The starting design was a helical minibinder of 76 residues, set against an HNH endonuclease from Amycolatopsis.

Target sequence: MGLSTYNGFSGAQRERVQSWLTREFAAGRIERPTQCESCGQNEGVIDAHHENYDEPTSFVGLCVICHLALHCRFRNTEGFLEYRRRVAEGYQHPAVLDRRTALGELQRTVMKGVFPGRVRPDAPGATFLDSLRVPQPAQLW

Starting binder: QTRLELYRLGRRRLARDPRLKEKIEKMERLVRSGASKEELYAAAGEFWDALAYREDYSEISEDAAMDIVFTLQALQ

Co-folded model of the target and the binder:
Amino acid sequence: MGLSTYNGFSGAQRERVQSWLTREFAAGRIERPTQCESCGQNEGVIDAHHENYDEPTSFVGLCVICHLALHCRFRNTEGFLEYRRRVAEGYQHPAVLDRRTALGELQRTVMKGVFPGRVRPDAPGATFLDSLRVPQPAQLW
Amino acid sequence: QTRLELYRLGRRRLARDPRLKEKIEKMERLVRSGASKEELYAAAGEFWDALAYREDYSEISEDAAMDIVFTLQALQ
């Protein structure tokens, strides 16, 4: 059992794209992202996020927490919307150096609404998260 | 429903591990009994911790875990 369907793309396609991109990063043919295009952090683990898996080279660098929060727009839309607002206001969570700790930070922010990180003095306003389609809550049940 | 379908799939996947099954069942009991949000948060923390140290931890694990925990939160 592999990745689930996400945003209308099958798990199989997602896995093929992620495996291909991992090999391209390892070979140096494509540069790894080094900065989160949401909260701006350049420390810790940075994922390559695809909104459209039919375009394998069109990815956005996101730190693990912003990436997981983005995925939560289908699971906890209200928590995602609050997270997005905070990031636009400059919120930046503590760096996640070990991916295995990311779900705890996600829990504090998206699930509990507690934002223990810092707020940048140069708040970005709209970020990549603001470009994303947000489902209506009734459509999720 | 999409949310409930994803919950069931994630639960089936992760409950194959007896340790994770225990943590999932604890969260489910807390929701059924009307326990506090704080109690569910603590139980979710135990679940995340048990999941984090599995040899096969991956993005797949994260998807399933989020489907379980956030659905239970919504039912509380």

Binding here means a structure prediction model's assessment of the interface, so all structures and outcomes are computed rather than measured.

The binder sat mainly on its third and fourth helices. Its Tyr41, Trp48, Met66 and Phe70 covered a target surface that included Leu103, Gln107 and Met111, while its Glu62, Asp63 and Asp67 formed salt bridges with target arginines. The binder's first helix reached Leu140 and Trp141 at the target's tail. Each round introduced mutations into the reference, the best binder so far.

## Round 1

Tyr41Ser, Trp48Leu and Leu72Met sent predicted binding sharply downward. The variant could not be placed reliably, so its contacts are unknown. Tyr41 had rested against target Met111 and Lys112, and Trp48 against target Leu103 and Gln107, both also making hydrogen bonds. Shrinking two aromatics at once probably removed too much surface. Binder Leu72 had no consistent partner.

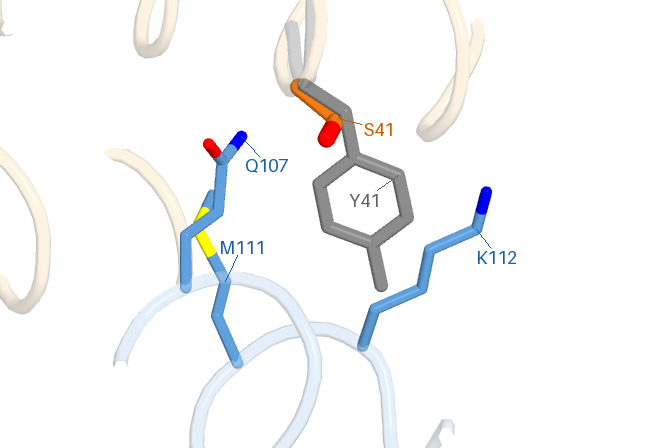
Tyr41Ser laid onto the reference pose near target Gln107, Met111 and Lys112, with the old side chain gray, the new one orange and target residues blue. Each close-up shows one of several predicted models, with close polar atoms joined by dashes; the text counts only contacts that most of the models share.

## Round 2

With the reference as the baseline, Trp48Leu, Ile60Asn and Gln73Leu greatly lowered predicted affinity. Again no dependable pose emerged. Ile60 had lain against target Gly2 and Leu3, and Gln73 had hydrogen-bonded to target Asn76, which a leucine side chain cannot do. Trp48Leu was common to both rounds, making it a suspect, though it was never tested alone.

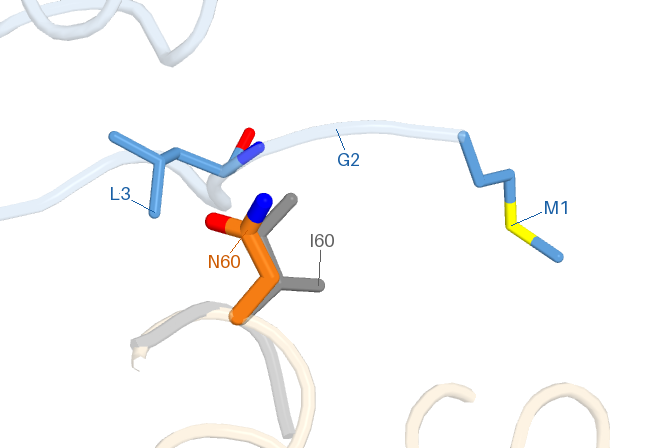
Ile60Asn laid onto the reference pose beside target Met1, Gly2 and Leu3.

## Round 3

For Ala52Asp, Asp63Glu and Met66Gln, the computed call was much worse. The model found no convincing placement. Met66 had nestled among target Leu68, Arg75, Leu103 and Leu106, a largely greasy site that may suit a polar amide poorly. The other mutations put a charge where Ala52 met target Arg100 and lengthened the acid that had bridged target Arg14 and Arg75.

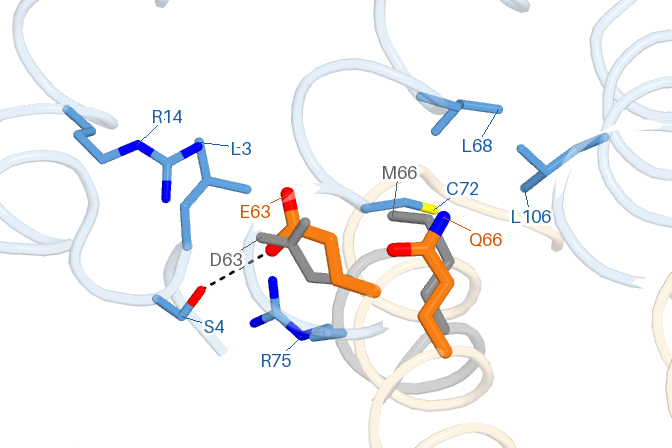
Met66Gln and Asp63Glu, with target residues including Arg14, Leu68, Arg75 and Leu106.

## Round 4

As far as predicted binding went, Arg3Lys with Glu55Leu was highly detrimental. The pose became uncertain. Arg3 had hydrogen-bonded to the backbone of target Arg75 and lain along the target's tail, whereas Glu55 only grazed target Arg100. Lysine keeps the charge but lacks arginine's flat, branched hydrogen-bonding group, which may have mattered.

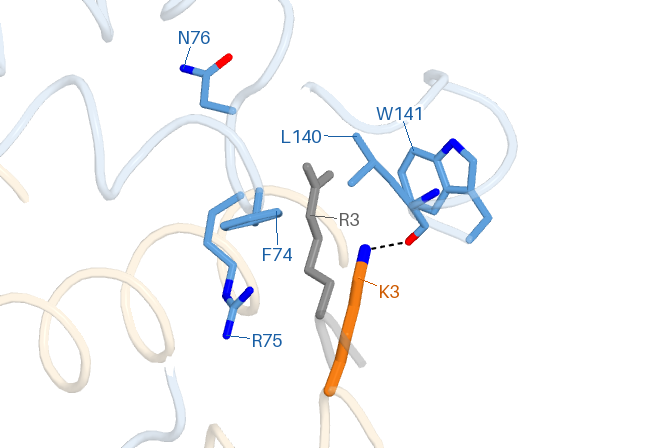
Arg3Lys near target Arg75, Leu140 and Trp141.

## Round 5

According to the model, Leu40Val, Asp63Leu and Phe70Leu greatly decreased binding. No trustworthy pose remained. Phe70 had spanned target Cys72, Arg75, Asn76, Leu106, Val110 and Met111, a site leucine would probably underfill, and a leucine at position 63 could not replace the aspartate's salt bridges. Binder Leu40 had made no lasting contact.

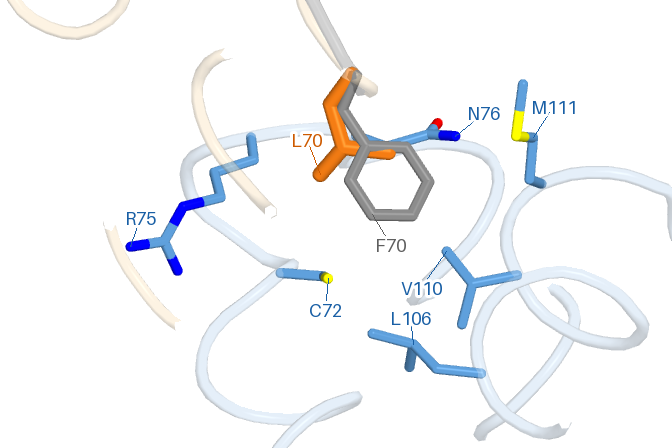
Phe70Leu laid onto the reference pose among target Cys72, Arg75, Leu106 and Met111.

## Round 6

Thr2Met, Ile60Met and Leu75Val moved predicted binding downward. Met60 touched target Met1 and Gly2 but let go of target Leu3. At the binder's ends, Met2 found no regular partner and the shorter Val75 no longer reached target Trp141. Binder Arg3 and Leu4 also lost that tryptophan, so a looser hold on the tail is a plausible cause.

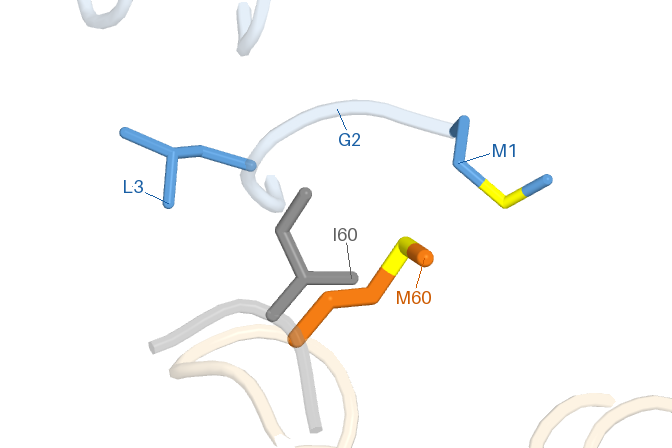
Ile60Met beside target Met1, Gly2 and Leu3.

## Round 7

Relative to the reference, Gly45Glu, Tyr53Lys and Ile60Asp raised predicted affinity. Gly45 had hardly met the target, but glutamate reached target Arg108 and formed a salt bridge. Asp60 stayed against target Gly2 and Leu3, and position 53 remained peripheral. Elsewhere, binder Trp48 added target Gly104 and binder Gln73 hydrogen-bonded to target Gln107, while a few fourth-helix contacts disappeared.

The salt bridge is an attractive explanation on such an arginine-rich surface, although it was not isolated. All three mutations were carried forward.

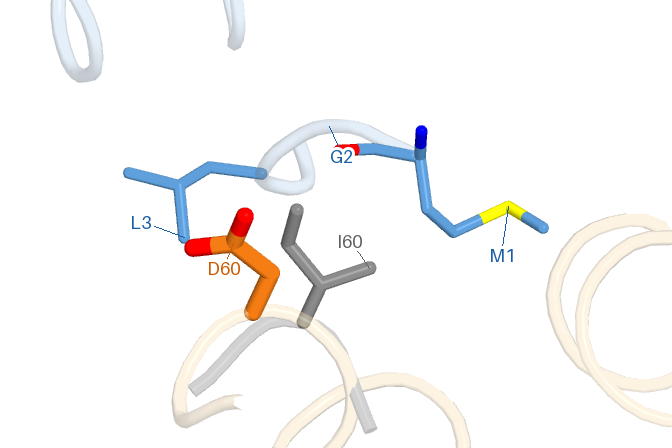
Ile60Asp beside target Met1, Gly2 and Leu3.

## Round 8

The model's call on Asp67Ser was worse. Aspartate had formed a salt bridge with target Arg75, and the short, neutral serine only brushed it. With no other mutation involved, this is good evidence that the charge pair contributed.

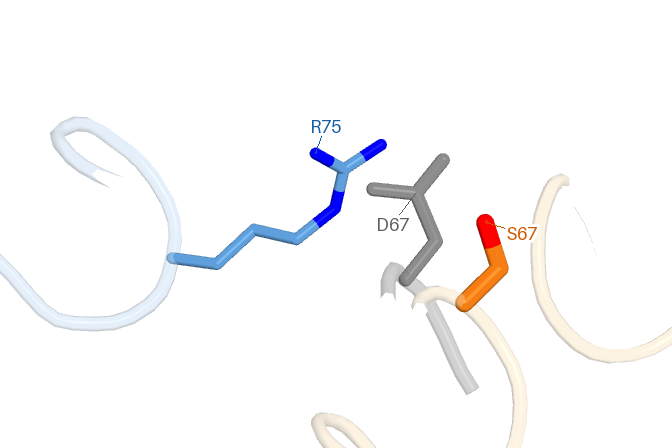
Asp67Ser next to target Arg75.

## Round 9

For predicted binding, Asp67Ser, Phe70Tyr and Ala74Ser were strongly detrimental. Ser67 managed a hydrogen bond to target Arg75, but no salt bridge. Tyr70 lost target Leu106, perhaps because its hydroxyl fitted that nonpolar spot poorly. Ser74 had no stable partner, and binder Leu4 and Leu75 lost target Trp141. The drop exceeded that of Asp67Ser alone, suggesting an added cost from one or both companions.

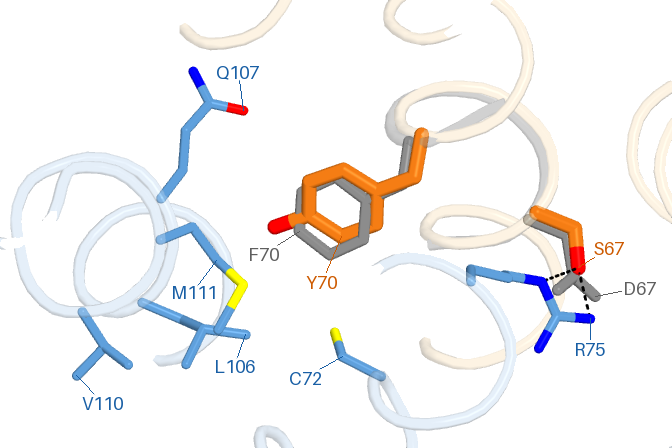
Phe70Tyr and Asp67Ser, with target Cys72, Arg75, Leu106 and Met111.

## Round 10

In the structural model, Tyr57Phe decreased binding. This loop residue kept its contact with target Arg100 and even added target Arg99, so the contacts do not explain the result. The only chemical difference was the missing hydroxyl.

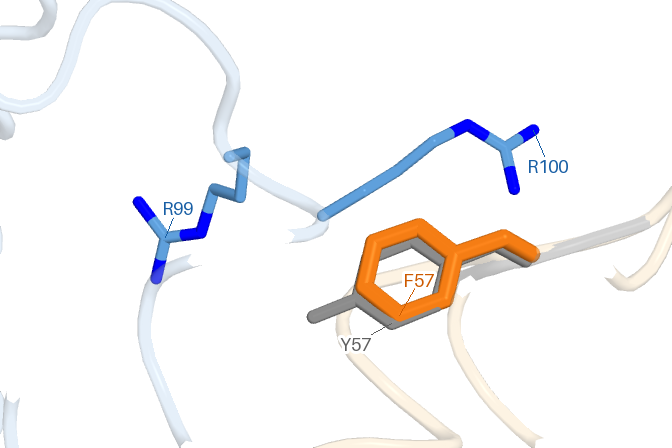
Tyr57Phe beside target Arg99 and Arg100.

## Round 11

With Glu55Met and Glu62Arg, predicted binding went down. Glu62 had paired with target Arg99 and touched target Leu68 and Leu103. Arginine kept Leu68 and reached target His71, but gave up Leu103 and the salt bridge. Putting a positive charge near Arg99 was the likelier problem, since position 55 only went from a glancing contact to no regular one.

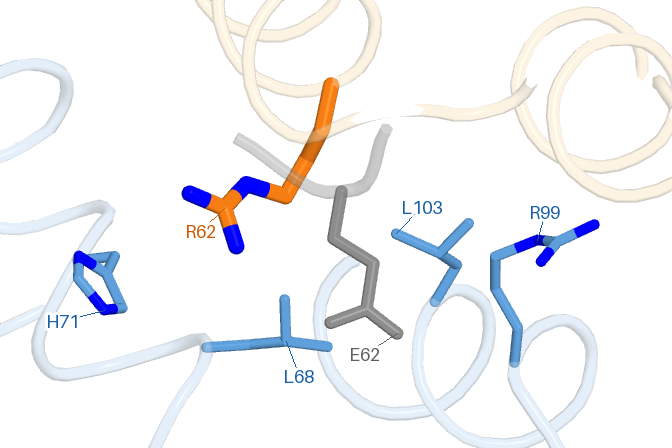
Glu62Arg among target Leu68, His71, Arg99 and Leu103.

## Round 12

Against the reference, Gln73Phe raised predicted affinity. Glutamine had touched target Met111 and hydrogen-bonded to target Gln107. Phenylalanine dropped the bond but stayed on Met111, and binder Phe70 regained target Asn76. An aromatic face lies well against methionine, which may have outweighed the lost hydrogen bond. This variant became the reference.

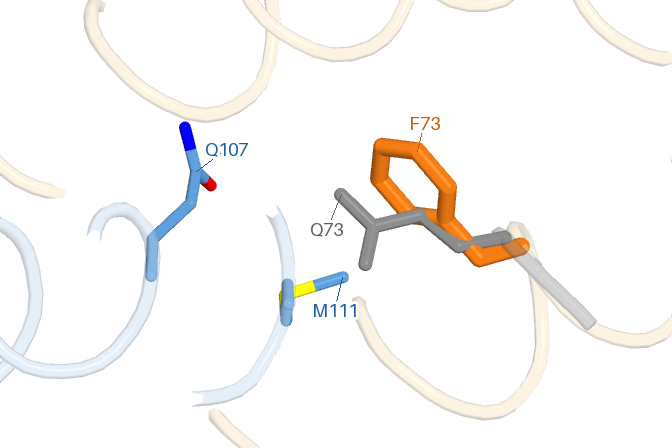
Gln73Phe near target Gln107 and Met111.

## Round 13

The computed verdict on Arg3Ile was worse. Isoleucine stayed on the target's tail, touching Gln139 and Leu140 and making a backbone hydrogen bond with Gln139. It lost all contact with target Arg75, however, including the hydrogen bond to its backbone. Arginine's reach and bonding ability seem to have been worth more.

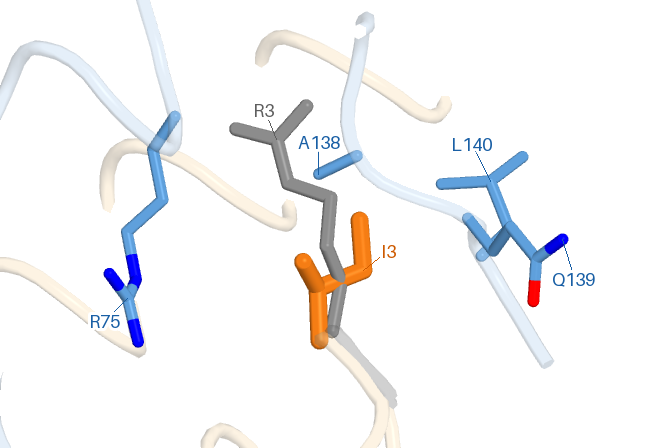
Arg3Ile with target Arg75, Ala138, Gln139 and Leu140.

## Round 14

In terms of modelled binding, Arg3Tyr, Glu45Asp and Phe70Arg were severely detrimental. The model could not settle on a pose. Phe70Arg put a positive charge into a largely hydrophobic site bordered by target Arg75. The variant also removed Arg3 and shortened the acid that had reached target Gln107 and Arg108, so any of the three could have contributed.

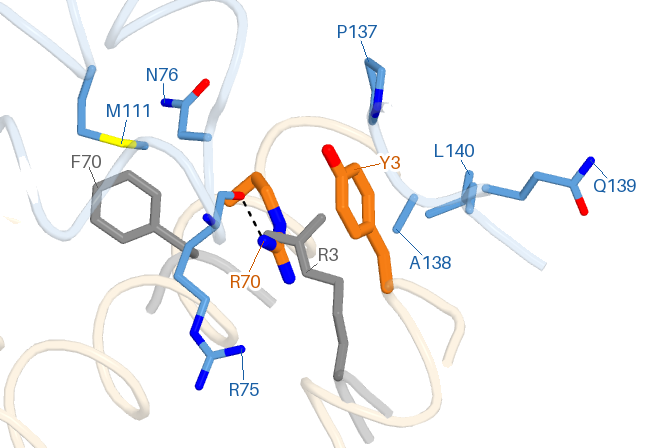
Phe70Arg and Arg3Tyr, with target residues including Arg75, Asn76, Met111 and Leu140.

## Round 15

According to the prediction, Trp48Leu, Glu59Asp and Phe73Asn decreased binding. Leu48 still met target Leu103 and Gln107, but lost target Gly104 and the hydrogen bond to Gln107. Asp59 kept a salt bridge with target Arg99, and Asn73 still touched target Met111. Trading two rings for smaller groups probably thinned the interface, though this time a pose survived Trp48Leu.

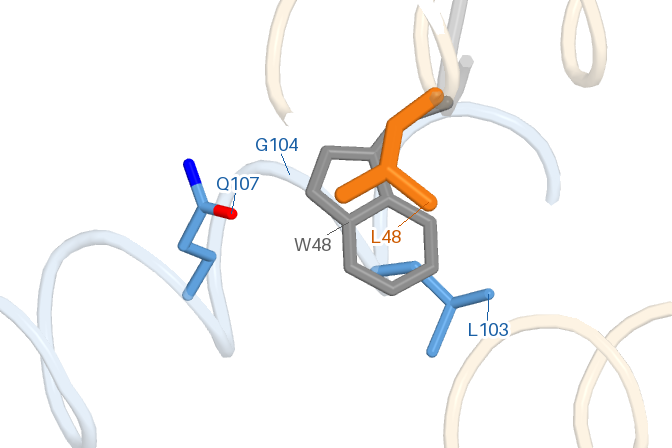
Trp48Leu against target Leu103, Gly104 and Gln107.

## Round 16

Arg3Leu, Glu59Ile and Phe73Tyr pushed predicted binding steeply downward. Like isoleucine before it, Leu3 on the binder held the target's tail but lost target Arg75. Ile59 forfeited the salt bridge with target Arg99. Tyr73 gained a hydrogen bond to target Gln107, while binder Tyr41 lost its own to the backbone of target Met111. The polar losses apparently outweighed that gain.

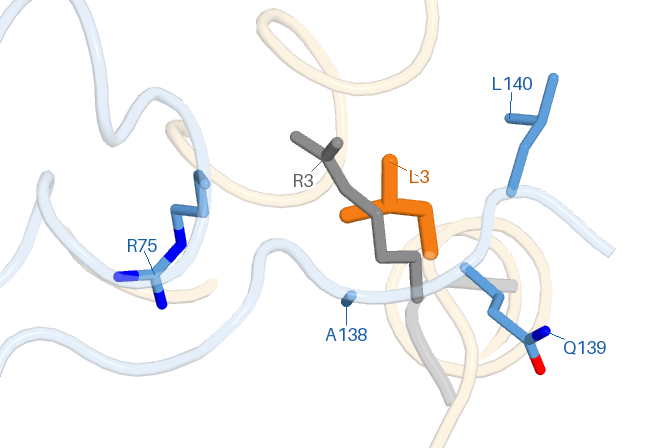
Arg3Leu with target Arg75, Ala138, Gln139 and Leu140.

## Round 17

Compared with the reference, Tyr41Met and Arg54Met lowered predicted affinity. Met41 stayed against target Met111 and Lys112, but lost target Gln107 and the hydrogen bond to Met111's backbone. Position 54 bonded to target Arg100 through its own backbone, so methionine preserved that link. This points toward the missing tyrosine as the cost.

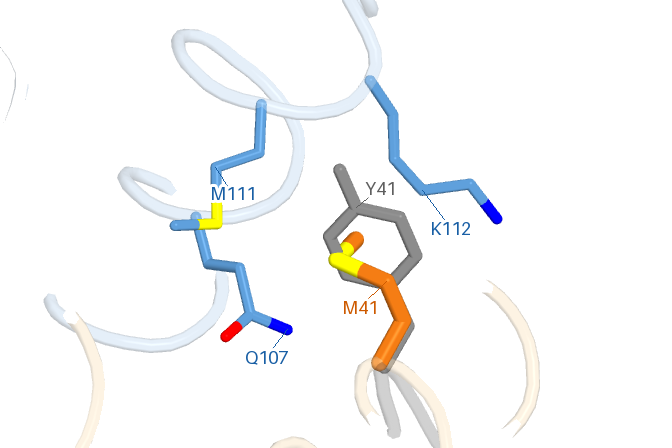
Tyr41Met beside target Gln107, Met111 and Lys112.

## Round 18

For Leu51Tyr with Arg54Met, the model's call was better. Leu51 had only skimmed target Leu103, whereas the larger tyrosine settled against it. Met54 again kept the backbone bond to target Arg100. Binder Met66 gained target Cys72 and lost Leu106, and binder Phe70 reached target Gln107.

Fuller coverage of Leu103 is a reasonable explanation, but removing a positive charge near Arg100 may also have helped. Both mutations were kept.

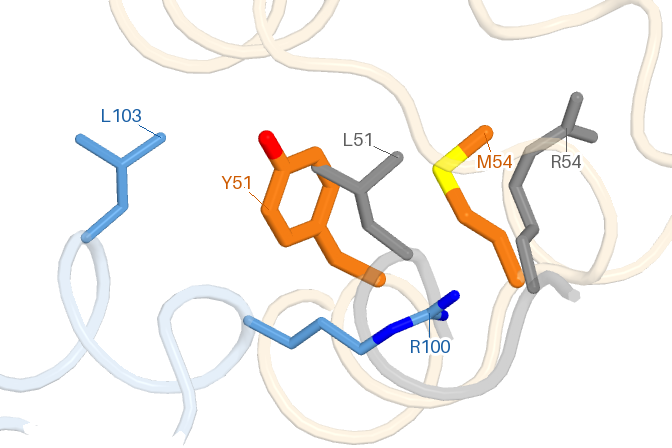
Leu51Tyr and Arg54Met near target Arg100 and Leu103.

## Round 19

Where predicted binding was concerned, Tyr41Asp with Tyr51Leu was very detrimental. Asp41 formed a salt bridge with target Lys112 and a hydrogen bond to target Gln107, but abandoned target Met111. Restoring Leu51 left target Leu103 only lightly touched again. The new polar contacts evidently could not make up for two lost rings.

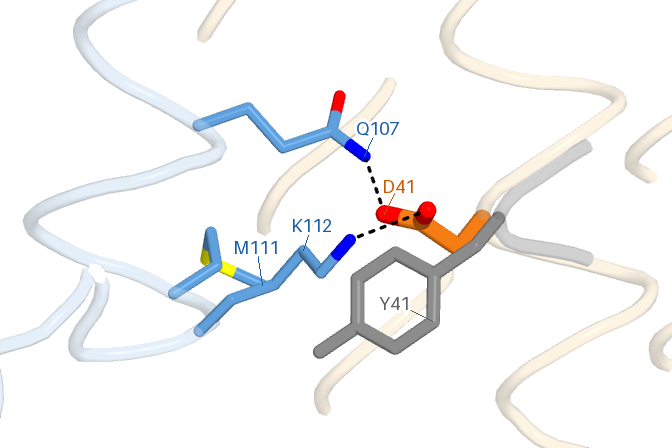
Tyr41Asp beside target Gln107, Met111 and Lys112.

## What the predictions favor

The best design came from round 18 and carried Gly45Glu, Leu51Tyr, Tyr53Lys, Arg54Met, Ile60Asp and Gln73Phe. It had a confidently modelled interface and far better predicted binding than the starting design.

Final binder: QTRLELYRLGRRRLARDPRLKEKIEKMERLVRSGASKEELYAAAEEFWDAYAKMEDYSEDSEDAAMDIVFTLFALQ

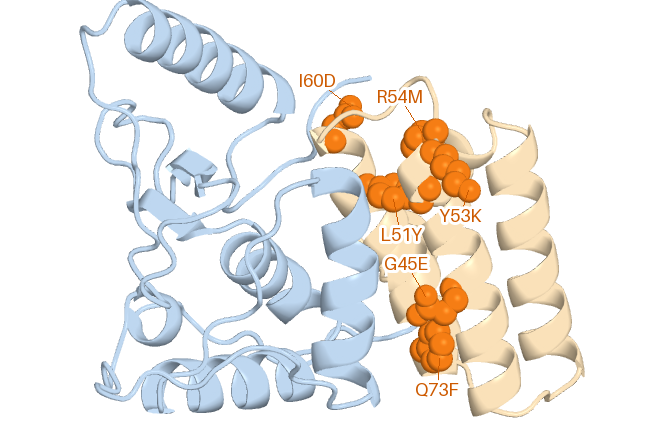
The final complex, with the target pale blue, the binder pale orange and side chains that differ from the start as orange spheres.

The predictions favor an aromatic center: binder Trp48 and Tyr51 over target Leu103, and binder Tyr41, Phe70 and Phe73 around target Met111, with nonpolar Met66 alongside. Tyr41 and Trp48 also supply hydrogen bonds.

Around that center, they favor acids facing the target's arginines: binder Glu45 for Arg108, Glu59 and Glu62 for Arg99, and Asp63 and Asp67 for Arg75. They also prefer arginine at binder position 3, reaching the backbone of target Arg75, and tyrosine at position 57, against target Arg100.

Single mutations support the choices at positions 3, 57, 67 and 73, while the rest are inferred from contacts and grouped changes. On that evidence, the changes to avoid are shrinking the central rings, putting polar groups at positions 66 or 70, neutralizing or reversing the paired acids, and loosening the hold on the target's tail.